# Fitting a nanobody to a DUF2250 protein from Thermofilum

How does a binder cover a greasy, aromatic surface while also satisfying the charges around it? Nonpolar side chains gain from being buried, but charged ones pay for losing water unless they find a partner. This largely helical site on a DUF2250 domain-containing protein from Thermofilum presents both kinds. Every structure and binding outcome described here is computed rather than measured.

Target sequence: MEELEKILKRNDAESTLILDVLRALTVFGGSLWLSELGDAISRVRLGETGYVFDEKAVLKALKKLSSLGVVSLEEKVRASDKASGEKDFLIRLVSEEARRLLLGDPVINNYYSSIAKQGF

Starting nanobody: QVQLVESGGGVVQTGDSLMLSCTVSGHISSNSTLGWFRQTPRKQREFVAAIAYRRGSTIYGNSVKGRFTVSRDNAKNMVYLRMNSLKPEDTAVYFCAVMEPRRPDDGGVYLYIYWGQGTQVTVSS

Structure prediction before any mutation:
Amino acid sequence: MEELEKILKRNDAESTLILDVLRALTVFGGSLWLSELGDAISRVRLGETGYVFDEKAVLKALKKLSSLGVVSLEEKVRASDKASGEKDFLIRLVSEEARRLLLGDPVINNYYSSIAKQGF
Amino acid sequence: QVQLVESGGGVVQTGDSLMLSCTVSGHISSNSTLGWFRQTPRKQREFVAAIAYRRGSTIYGNSVKGRFTVSRDNAKNMVYLRMNSLKPEDTAVYFCAVMEPRRPDDGGVYLYIYWGQGTQVTVSS
């Protein structure tokens, strides 16, 4: 709660990634597979991220969010082009307080406005 | 197939309140977000408000924050927009939307959007 707010005020690479993770989870229904997270962030940012998606940095951010009770991480098998599926991590946004921090978020607002234009 | 019908639009005075309703026919995926958008003749469609179907969390556009409230009644498959302190700038066609996450077989995730036909709101000075 307060710890998350302090992190988000830092405006550094880690805090930007954490905020983008929360944005993507919010936009895409509260859950995402780890394997789709980079694409989901890119879509929410309209392709305008200032960083390279680094799996090691992402896992560090997700573990921090999990330790704060903001997300849950669960290893599961997802459907894929392989008959038996593929192992992946399911990320779920579980904090209602974190959801409230994204009220009025300008990136989410801009994303919703952009998809309205595409739908017409 | 999802179908959306808005109602409740009309002509009101500056400062009035108005409530829009949207009836959703068909199945709404639990991961969906229900939304309101608006469009004026001179501007592209803009985001007004959204509410998560299952959890009820809300997001508001900056121009309406504090004045508008989005809500839903999942038992009736209804979504609502309560508009308070209306201004002439709020004059627009208001559209209901259901935004459904989809995952194609070749990977990734995107939002598929069902749109309503819209209802006119006119705020006179």
């Amino acid at each position: 709660m307060e710890e998350l707010e302090k992190i988000l005020k830092r405006n550094d690479a880690e805090s930007t990634l954490i905020l983008d993770v929360l944005r993507a989870l919010t936009v895409f229904g509260g859950s995402l597979w780890l394997s789709e997270l980079g694409d989901a962030i890119s879509r929410v940012r309209l392709g305008e991220t200032g960083y390279v998606f680094d799996e090691k940095a992402v896992l560090k951010a997700l573990k921090k969010l999990s330790s704060l009770g903001v997300v849950s991480l669960e290893e599961k098998v997802r459907a894929s082009d392989k008959a038996s599926g593929e192992k992946d991590f399911l990320i779920r946004l579980v904090s209602e307080e974190a959801r409230r921090l994204l009220l009025g978020d300008p990136v989410i607002n801009n994303y919703y406005s952009s998809i309205a234009k595409q739908g017409f | 197939q999802v179908q959306l019908v808005e109602s409740g639009g009309g002509v009101v005075q500056t400062g009035d309140s108005l409530m829009l309703s949207c009836t959703v026919s068909g199945h709404i995926s639990s991961n969906s977000t229900l939304g309101w958008f608006r469009q004026t003749p001179r501007k592209q469609r803009e985001f007004v408000a959204a509410i998560a179907y299952r959890r009820g969390s809300t997001i508001y556009g900056n121009s309406v924050k504090g004045r508008f409230t989005v809500s839903r009644d999942n038992a009736k498959n209804m979504v609502y927009l309560r508009m308070n302190s209306l201004k002439p700038e709020d004059t627009a066609v208001y559209f209901c939307a259901v935004m459904e996450p989809r995952r194609p077989d070749d990977g990734g995730v995107y939002l598929y959007i069902y749109w309503g036909q819209g209802t006119q709101v006119t705020v006179s000075s």

Numbering runs sequentially along each chain, not by an antibody scheme. Each variant is made from the working design, the best one so far, and compared with it.

## The CDR loops and the charged side chains they face

What happens to predicted binding if we go with N31H, S57R, G108H and Y110Q?

Result: It gets much weaker, and the starting design stays. Before the change, binder Ser57 rests against target Arg99, while the other mutated positions only graze the target. Afterwards, the nanobody cannot be placed reliably. An arginine at 57 might repel target Arg99, but with four simultaneous mutations none can be singled out.

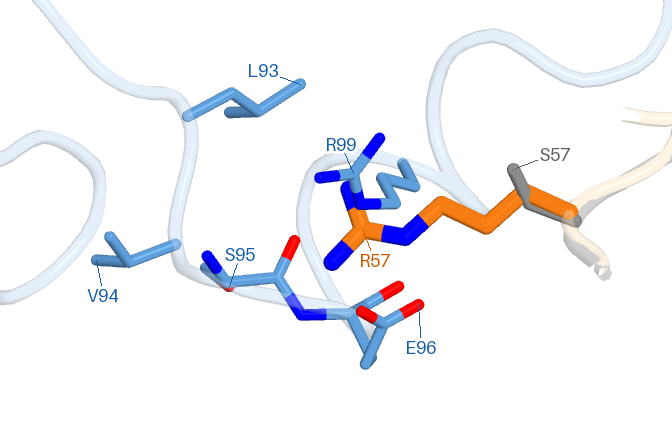
S57R, with the variant laid onto the earlier pose near target Glu96 and Arg99, showing the old side chain in gray, the new one in orange and target residues in blue. Here and below, any dashes link polar atoms that lie close in one sampled model; the text counts only contacts that most of the models share.

Does Y110F leave the target bound more firmly than the working design does?

Result: No, about as firmly in the prediction, so it is not kept. In CDR3, both tyrosine and phenylalanine just brush target Phe28 and Arg43, suggesting that the hydroxyl contributes little here. Binder Asn31 also settles against target Gly29, with no evident benefit.

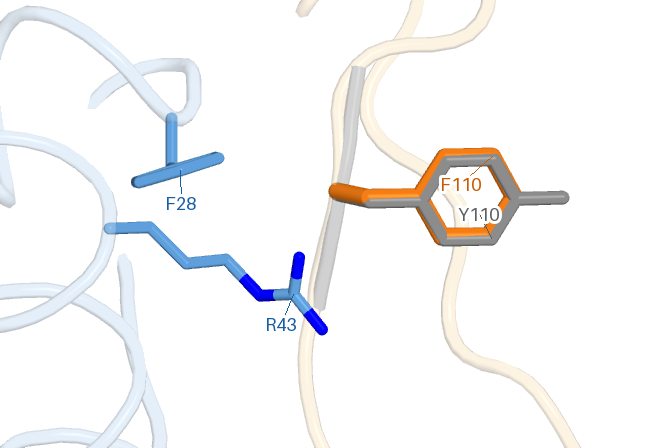
Y110F beside target Phe28 and Arg43.

Does R103V compromise binding relative to the working design?

Result: Yes, predicted binding suffers, and the arginine stays. Binder Arg103, in CDR3, lies against target Glu36, forms a salt bridge with it and hydrogen-bonds to the backbone of target Ser31. Valine hardly reaches the glutamate. The likely cost is the loss of a long, positively charged hydrogen-bond donor beside an acidic residue.

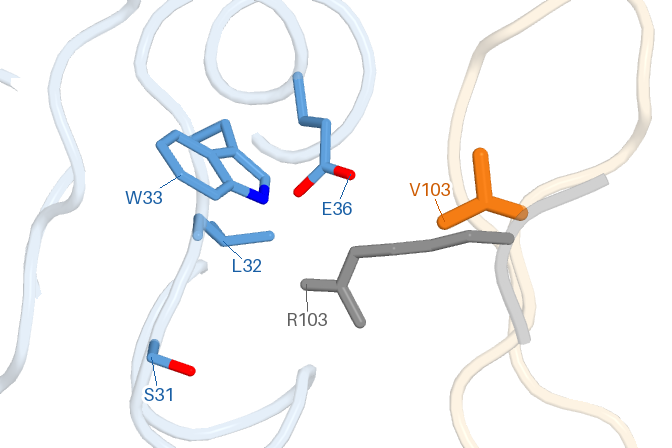
R103V with target Ser31, Leu32, Trp33 and Glu36.

What happens to binding if we put S57F into CDR2?

Result: Nothing really; it is predicted to be roughly unchanged, and serine stays. Binder Ser57 contacts target Arg99, whereas the phenylalanine also reaches target Thr26, Leu102 and Leu103. An aromatic ring beside leucines looks attractive, and the contacts do not explain why it brings no gain.

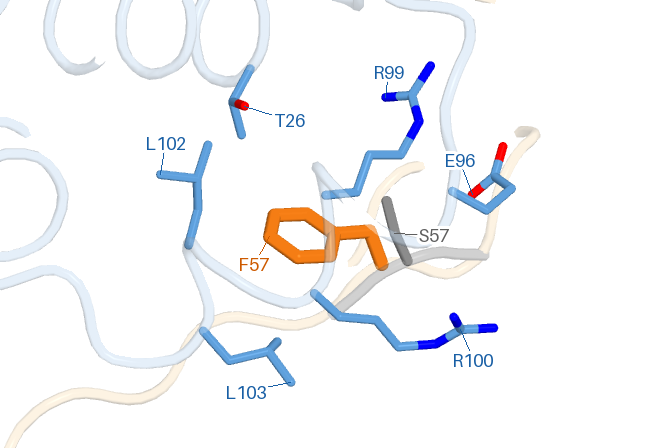
S57F among target Thr26, Arg99, Leu102 and Leu103.

## CDR3 around target Phe28

Is the target held more firmly with P101N?

Result: No, it is predicted to be held far less firmly, and proline stays. Binder Pro101 sits against target Phe28, and with asparagine there is no dependable model of the complex. Proline offers a nonpolar ring to an aromatic partner and also restricts the backbone. The polar, more flexible asparagine may sacrifice either advantage or both.

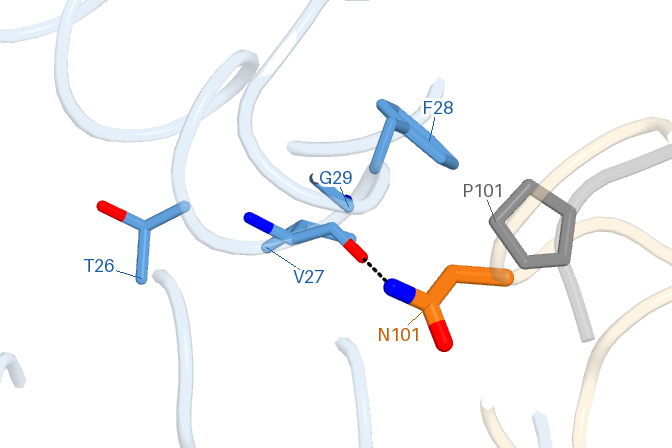
P101N near target Val27, Phe28 and Gly29.

Does V109H compromise binding?

Result: Yes, severely in the prediction, so the variant is dropped. Binder Val109 fits against target Phe28, Glu36 and Ala40, and its backbone hydrogen-bonds to target Arg43. Histidine contacts target Phe28, Leu32 and Glu36 but gives up the alanine contact and the backbone bond. Binder Arg103 also loses its bond to target Ser31. The larger, more polar ring probably disturbs how the loop sits.

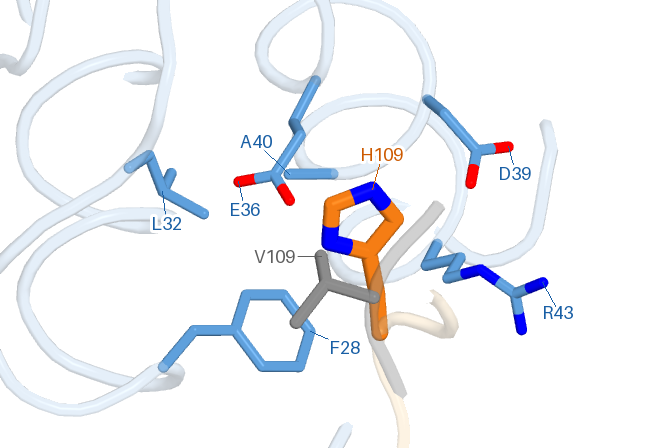
V109H with target Phe28, Leu32, Glu36, Ala40 and Arg43.

What happens if we combine S57Q, M99V, P101H and R103S?

Result: Computed binding gets much weaker, and none of these is kept. New hydrogen bonds do form: binder Gln57 to the backbone of target Arg99, binder His101 to target Tyr111, and binder Ser103 to target Glu36. However, the salt bridge to that glutamate is gone, and binder Val99 lacks the methionine's contact with target Tyr112.

The nanobody also shifts, so binder Gln44, Phe47 and Leu111 lose their packing against target Lys117, Asn109 and Phe28, respectively. The new bonds apparently cannot repay these losses, though no single mutation can take the blame.

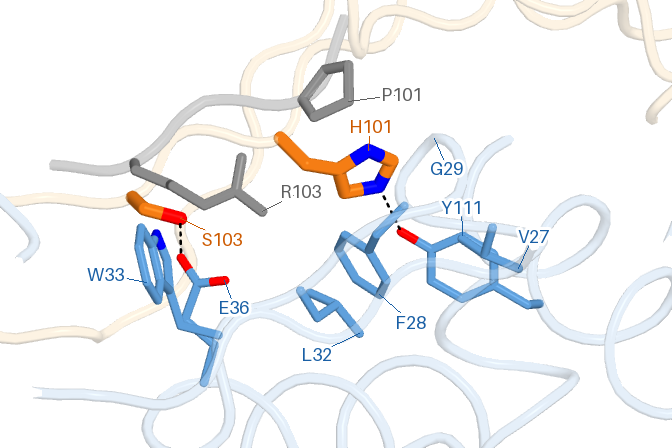
R103S and P101H near target Phe28, Glu36 and Tyr111.

## The target's C-terminal helix and its surroundings

Does I113L leave the target more firmly bound?

Result: Yes, more firmly by prediction, and this becomes the working design. At the end of CDR3, both isoleucine and leucine lie against target Ile115. The gains appear elsewhere: binder Asn31 meets target Gly29, the backbone of binder Phe47 hydrogen-bonds to target Ser113, and binder Tyr60 forms a backbone-to-backbone hydrogen bond with target Leu103. Moving the side chain's branch one carbon outward may let the whole nanobody seat better while preserving the nonpolar contact.

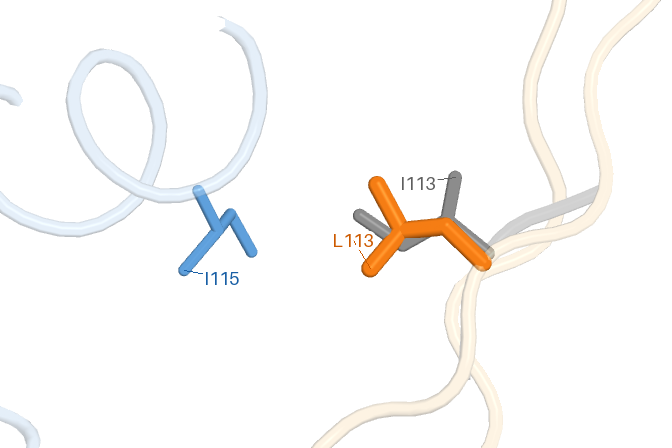
I113L beside target Ile115.

Do T58A, I59R, R103S and V109Y together compromise binding?

Result: Yes, modelled binding falls sharply, and the working design stands. In it, binder Thr58 skims target Leu103, binder Ile59 meets target Ile108, binder Arg103 pairs with target Glu36, and binder Val109 nestles by target Phe28 and Leu32. The variant has no trustworthy placement. A charge facing a nonpolar residue, a lost salt bridge and excess bulk at 109 are all plausible causes that this combination cannot separate.

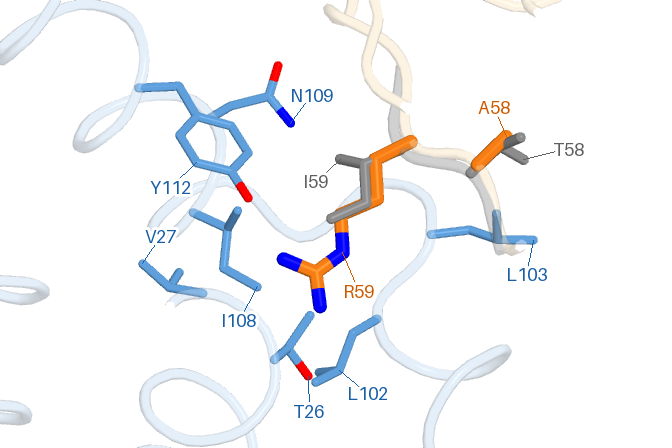
I59R and T58A, with the variant laid onto the earlier pose near target Leu103, Ile108 and Tyr112.

What becomes of binding with R55H, T58S, I59E and L111W?

Result: It is predicted to get much weaker, and the set is discarded. The mutations remove the arginine that pairs with target Glu96 and put an acid where binder Ile59 meets target Ile108. They also enlarge binder Leu111, which fits among target Val27, Phe28 and Ile115. Any of these could hurt, but no reliable complex emerges to show which does.

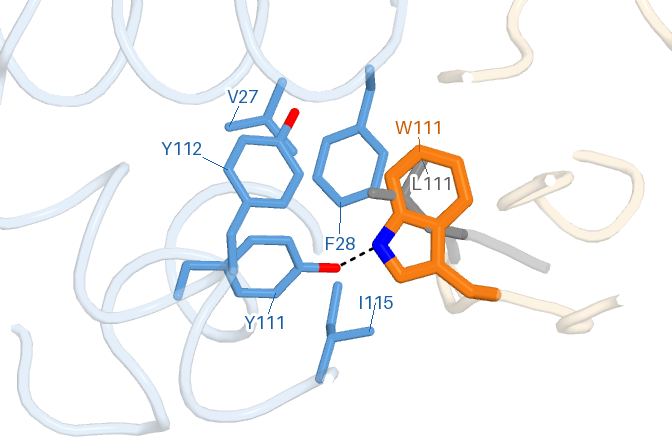
L111W among target Val27, Phe28, Tyr111, Tyr112 and Ile115.

## Target Arg43, Glu96 and the aromatic patch

Is the target bound more firmly with T33Q, P104D, G108T and V109P?

Result: Yes, predicted binding is firmer, and all four join I113L in the working design. In CDR1, binder Thr33 scarcely reaches target Tyr112, whereas the longer Gln33 hydrogen-bonds to it and to the backbone of target Val27. In CDR3, Asp104 replaces a proline with no lasting contact and forms a salt bridge with target Arg43. Binder Thr108 rests on target Asp39 and Arg43, where glycine offered little. Binder Pro109 keeps the valine's backbone hydrogen bond and its packing, except against target Ala40.

Elsewhere, the backbone of binder Asn62 bonds to target Asn109, while binder Tyr110 and Leu111 settle against target Arg43 and Tyr111, respectively. Binder Arg103 loses its bond to target Ser31 and its close packing with target Glu36, but retains the salt bridge. Better polar pairing plausibly outweighs those losses, and the credit belongs to the set.

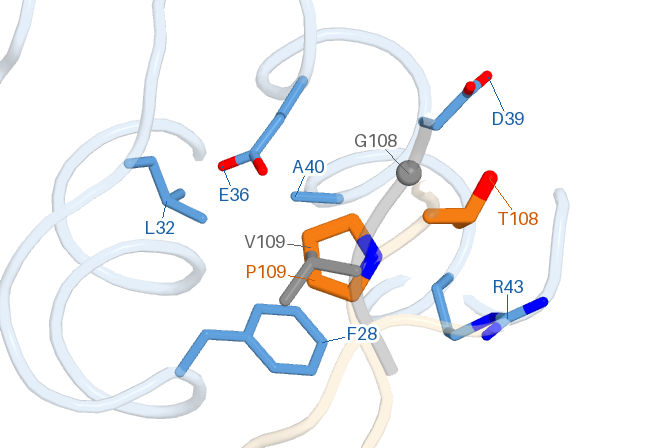
V109P and G108T with target Phe28, Leu32, Glu36, Asp39 and Arg43.

Does R55T compromise binding relative to this working design?

Result: Yes, it weakens predicted binding, and arginine stays. Binder Arg55, in CDR2, forms a salt bridge with target Glu96 while lying near the positive target Arg99. Threonine makes only glancing contact with either, and binder Arg54 now comes close to target Arg99. The attraction seems to be worth more than the nearby repulsion costs.

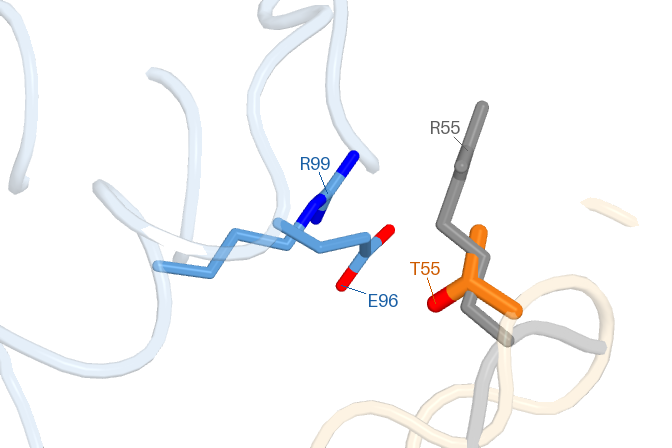
R55T near target Glu96 and Arg99.

What happens to binding if we restore the valine with P109V?

Result: It gets much weaker in the prediction, so proline stays. Binder Pro109 lies against target Phe28, Leu32 and Glu36 and bonds through its backbone to target Arg43, but the restored valine holds no stable contact. The nanobody shifts, binder Asp104 and Tyr110 lose their interactions with target Arg43, and binder Tyr60 stops packing against target Leu103.

Valine sits well here in earlier working designs, so the preference appears to depend on context. The remodelled loop may need proline's rigidity, which does not mean proline alone would improve the original loop.

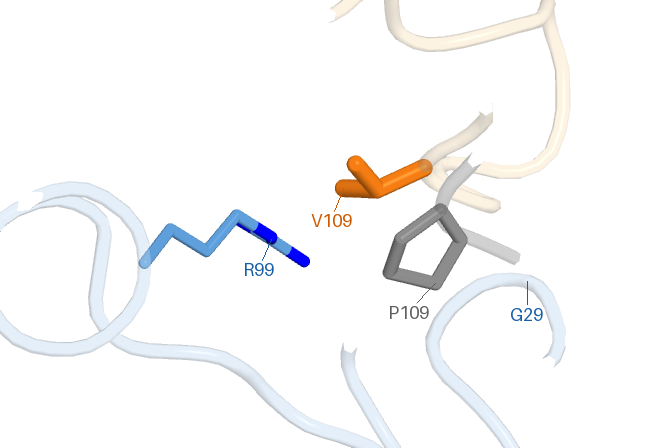
P109V, with the old binder laid onto the new pose and target Gly29 and Arg99 drawn.

Does R54S give a firmer hold on the target?

Result: No, the modelled hold is about as firm, and the mutation is not kept. Neither arginine nor serine at this CDR2 position makes a persistent target contact, which probably explains the tolerance. Unlike its neighbor Arg55, binder Arg54 has no salt bridge with the target to lose.

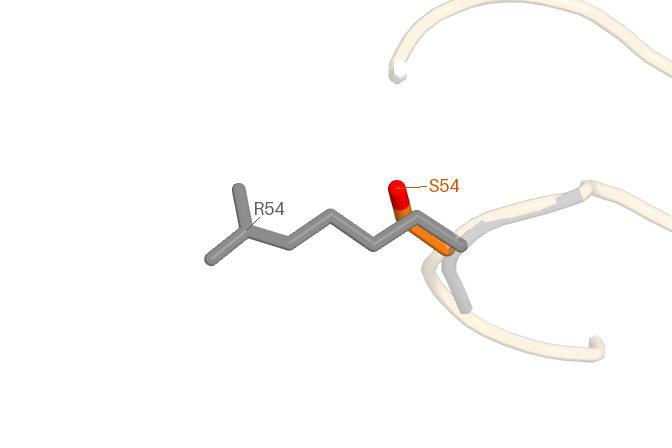
R54S, with no target residue close enough to be drawn.

Does L111P compromise binding?

Result: Yes, greatly according to the prediction, and leucine stays. Binder Leu111, in CDR3, is surrounded by target Val27, Phe28, Tyr111, Tyr112 and Ile115. With proline, no convincing bound arrangement is found. Proline has less reach, lacks a backbone NH and constrains the chain, so it may both underfill this nonpolar patch and distort the loop.

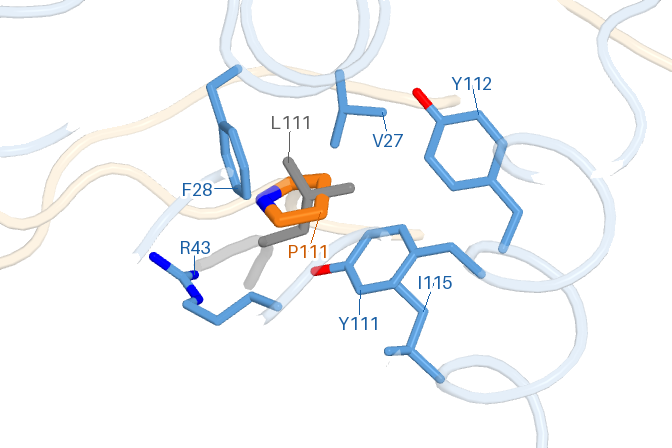
L111P with target Val27, Phe28, Tyr111, Tyr112 and Ile115.

## The interface as a whole

The best design carries T33Q, P104D, G108T, V109P and I113L. It is predicted to bind far better than the starting nanobody, and its interface is modelled with confidence.

Final nanobody: QVQLVESGGGVVQTGDSLMLSCTVSGHISSNSQLGWFRQTPRKQREFVAAIAYRRGSTIYGNSVKGRFTVSRDNAKNMVYLRMNSLKPEDTAVYFCAVMEPRRDDDGTPYLYLYWGQGTQVTVSS

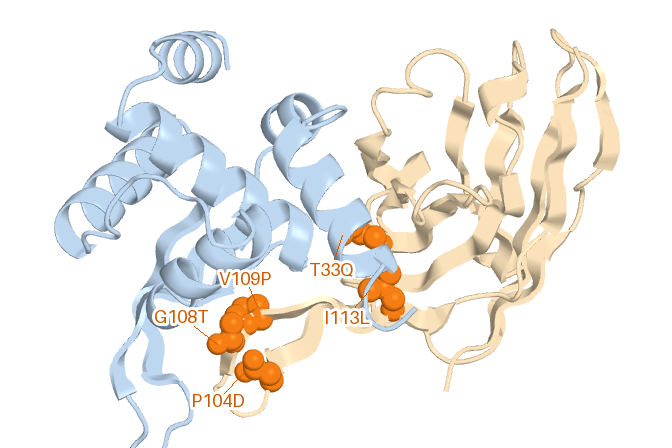
The whole final complex, with the target in pale blue, the binder in pale orange and the side chains that differ from the start as orange spheres.

The predictions favor close-fitting nonpolar side chains over target Phe28 and the C-terminal helix. Binder Pro101 and Leu111 are important here, as is Pro109 in the remodelled loop, and leucine is preferred to isoleucine at 113. Binder Ile59 and Met99 and framework residues Phe37, Gln44, Arg45, Phe47 and Trp115 also line the helix, although no variant tests them individually.

Around that patch, the predictions favor complementary charges: binder Arg55 for target Glu96 and binder Arg103 for target Glu36. An acid at binder 104 for target Arg43, a threonine at 108 and a long hydrogen-bonding side chain at 33 are supported as part of a group. Binder positions 54, 57 and 110 tolerate the single mutations tried, without gain.

The predictions argue against removing the paired arginines, putting a bulky ring at binder 109, replacing binder Pro101 with a polar residue or placing proline at binder 111. They favor new contacts that leave the nonpolar packing and the salt bridges largely intact.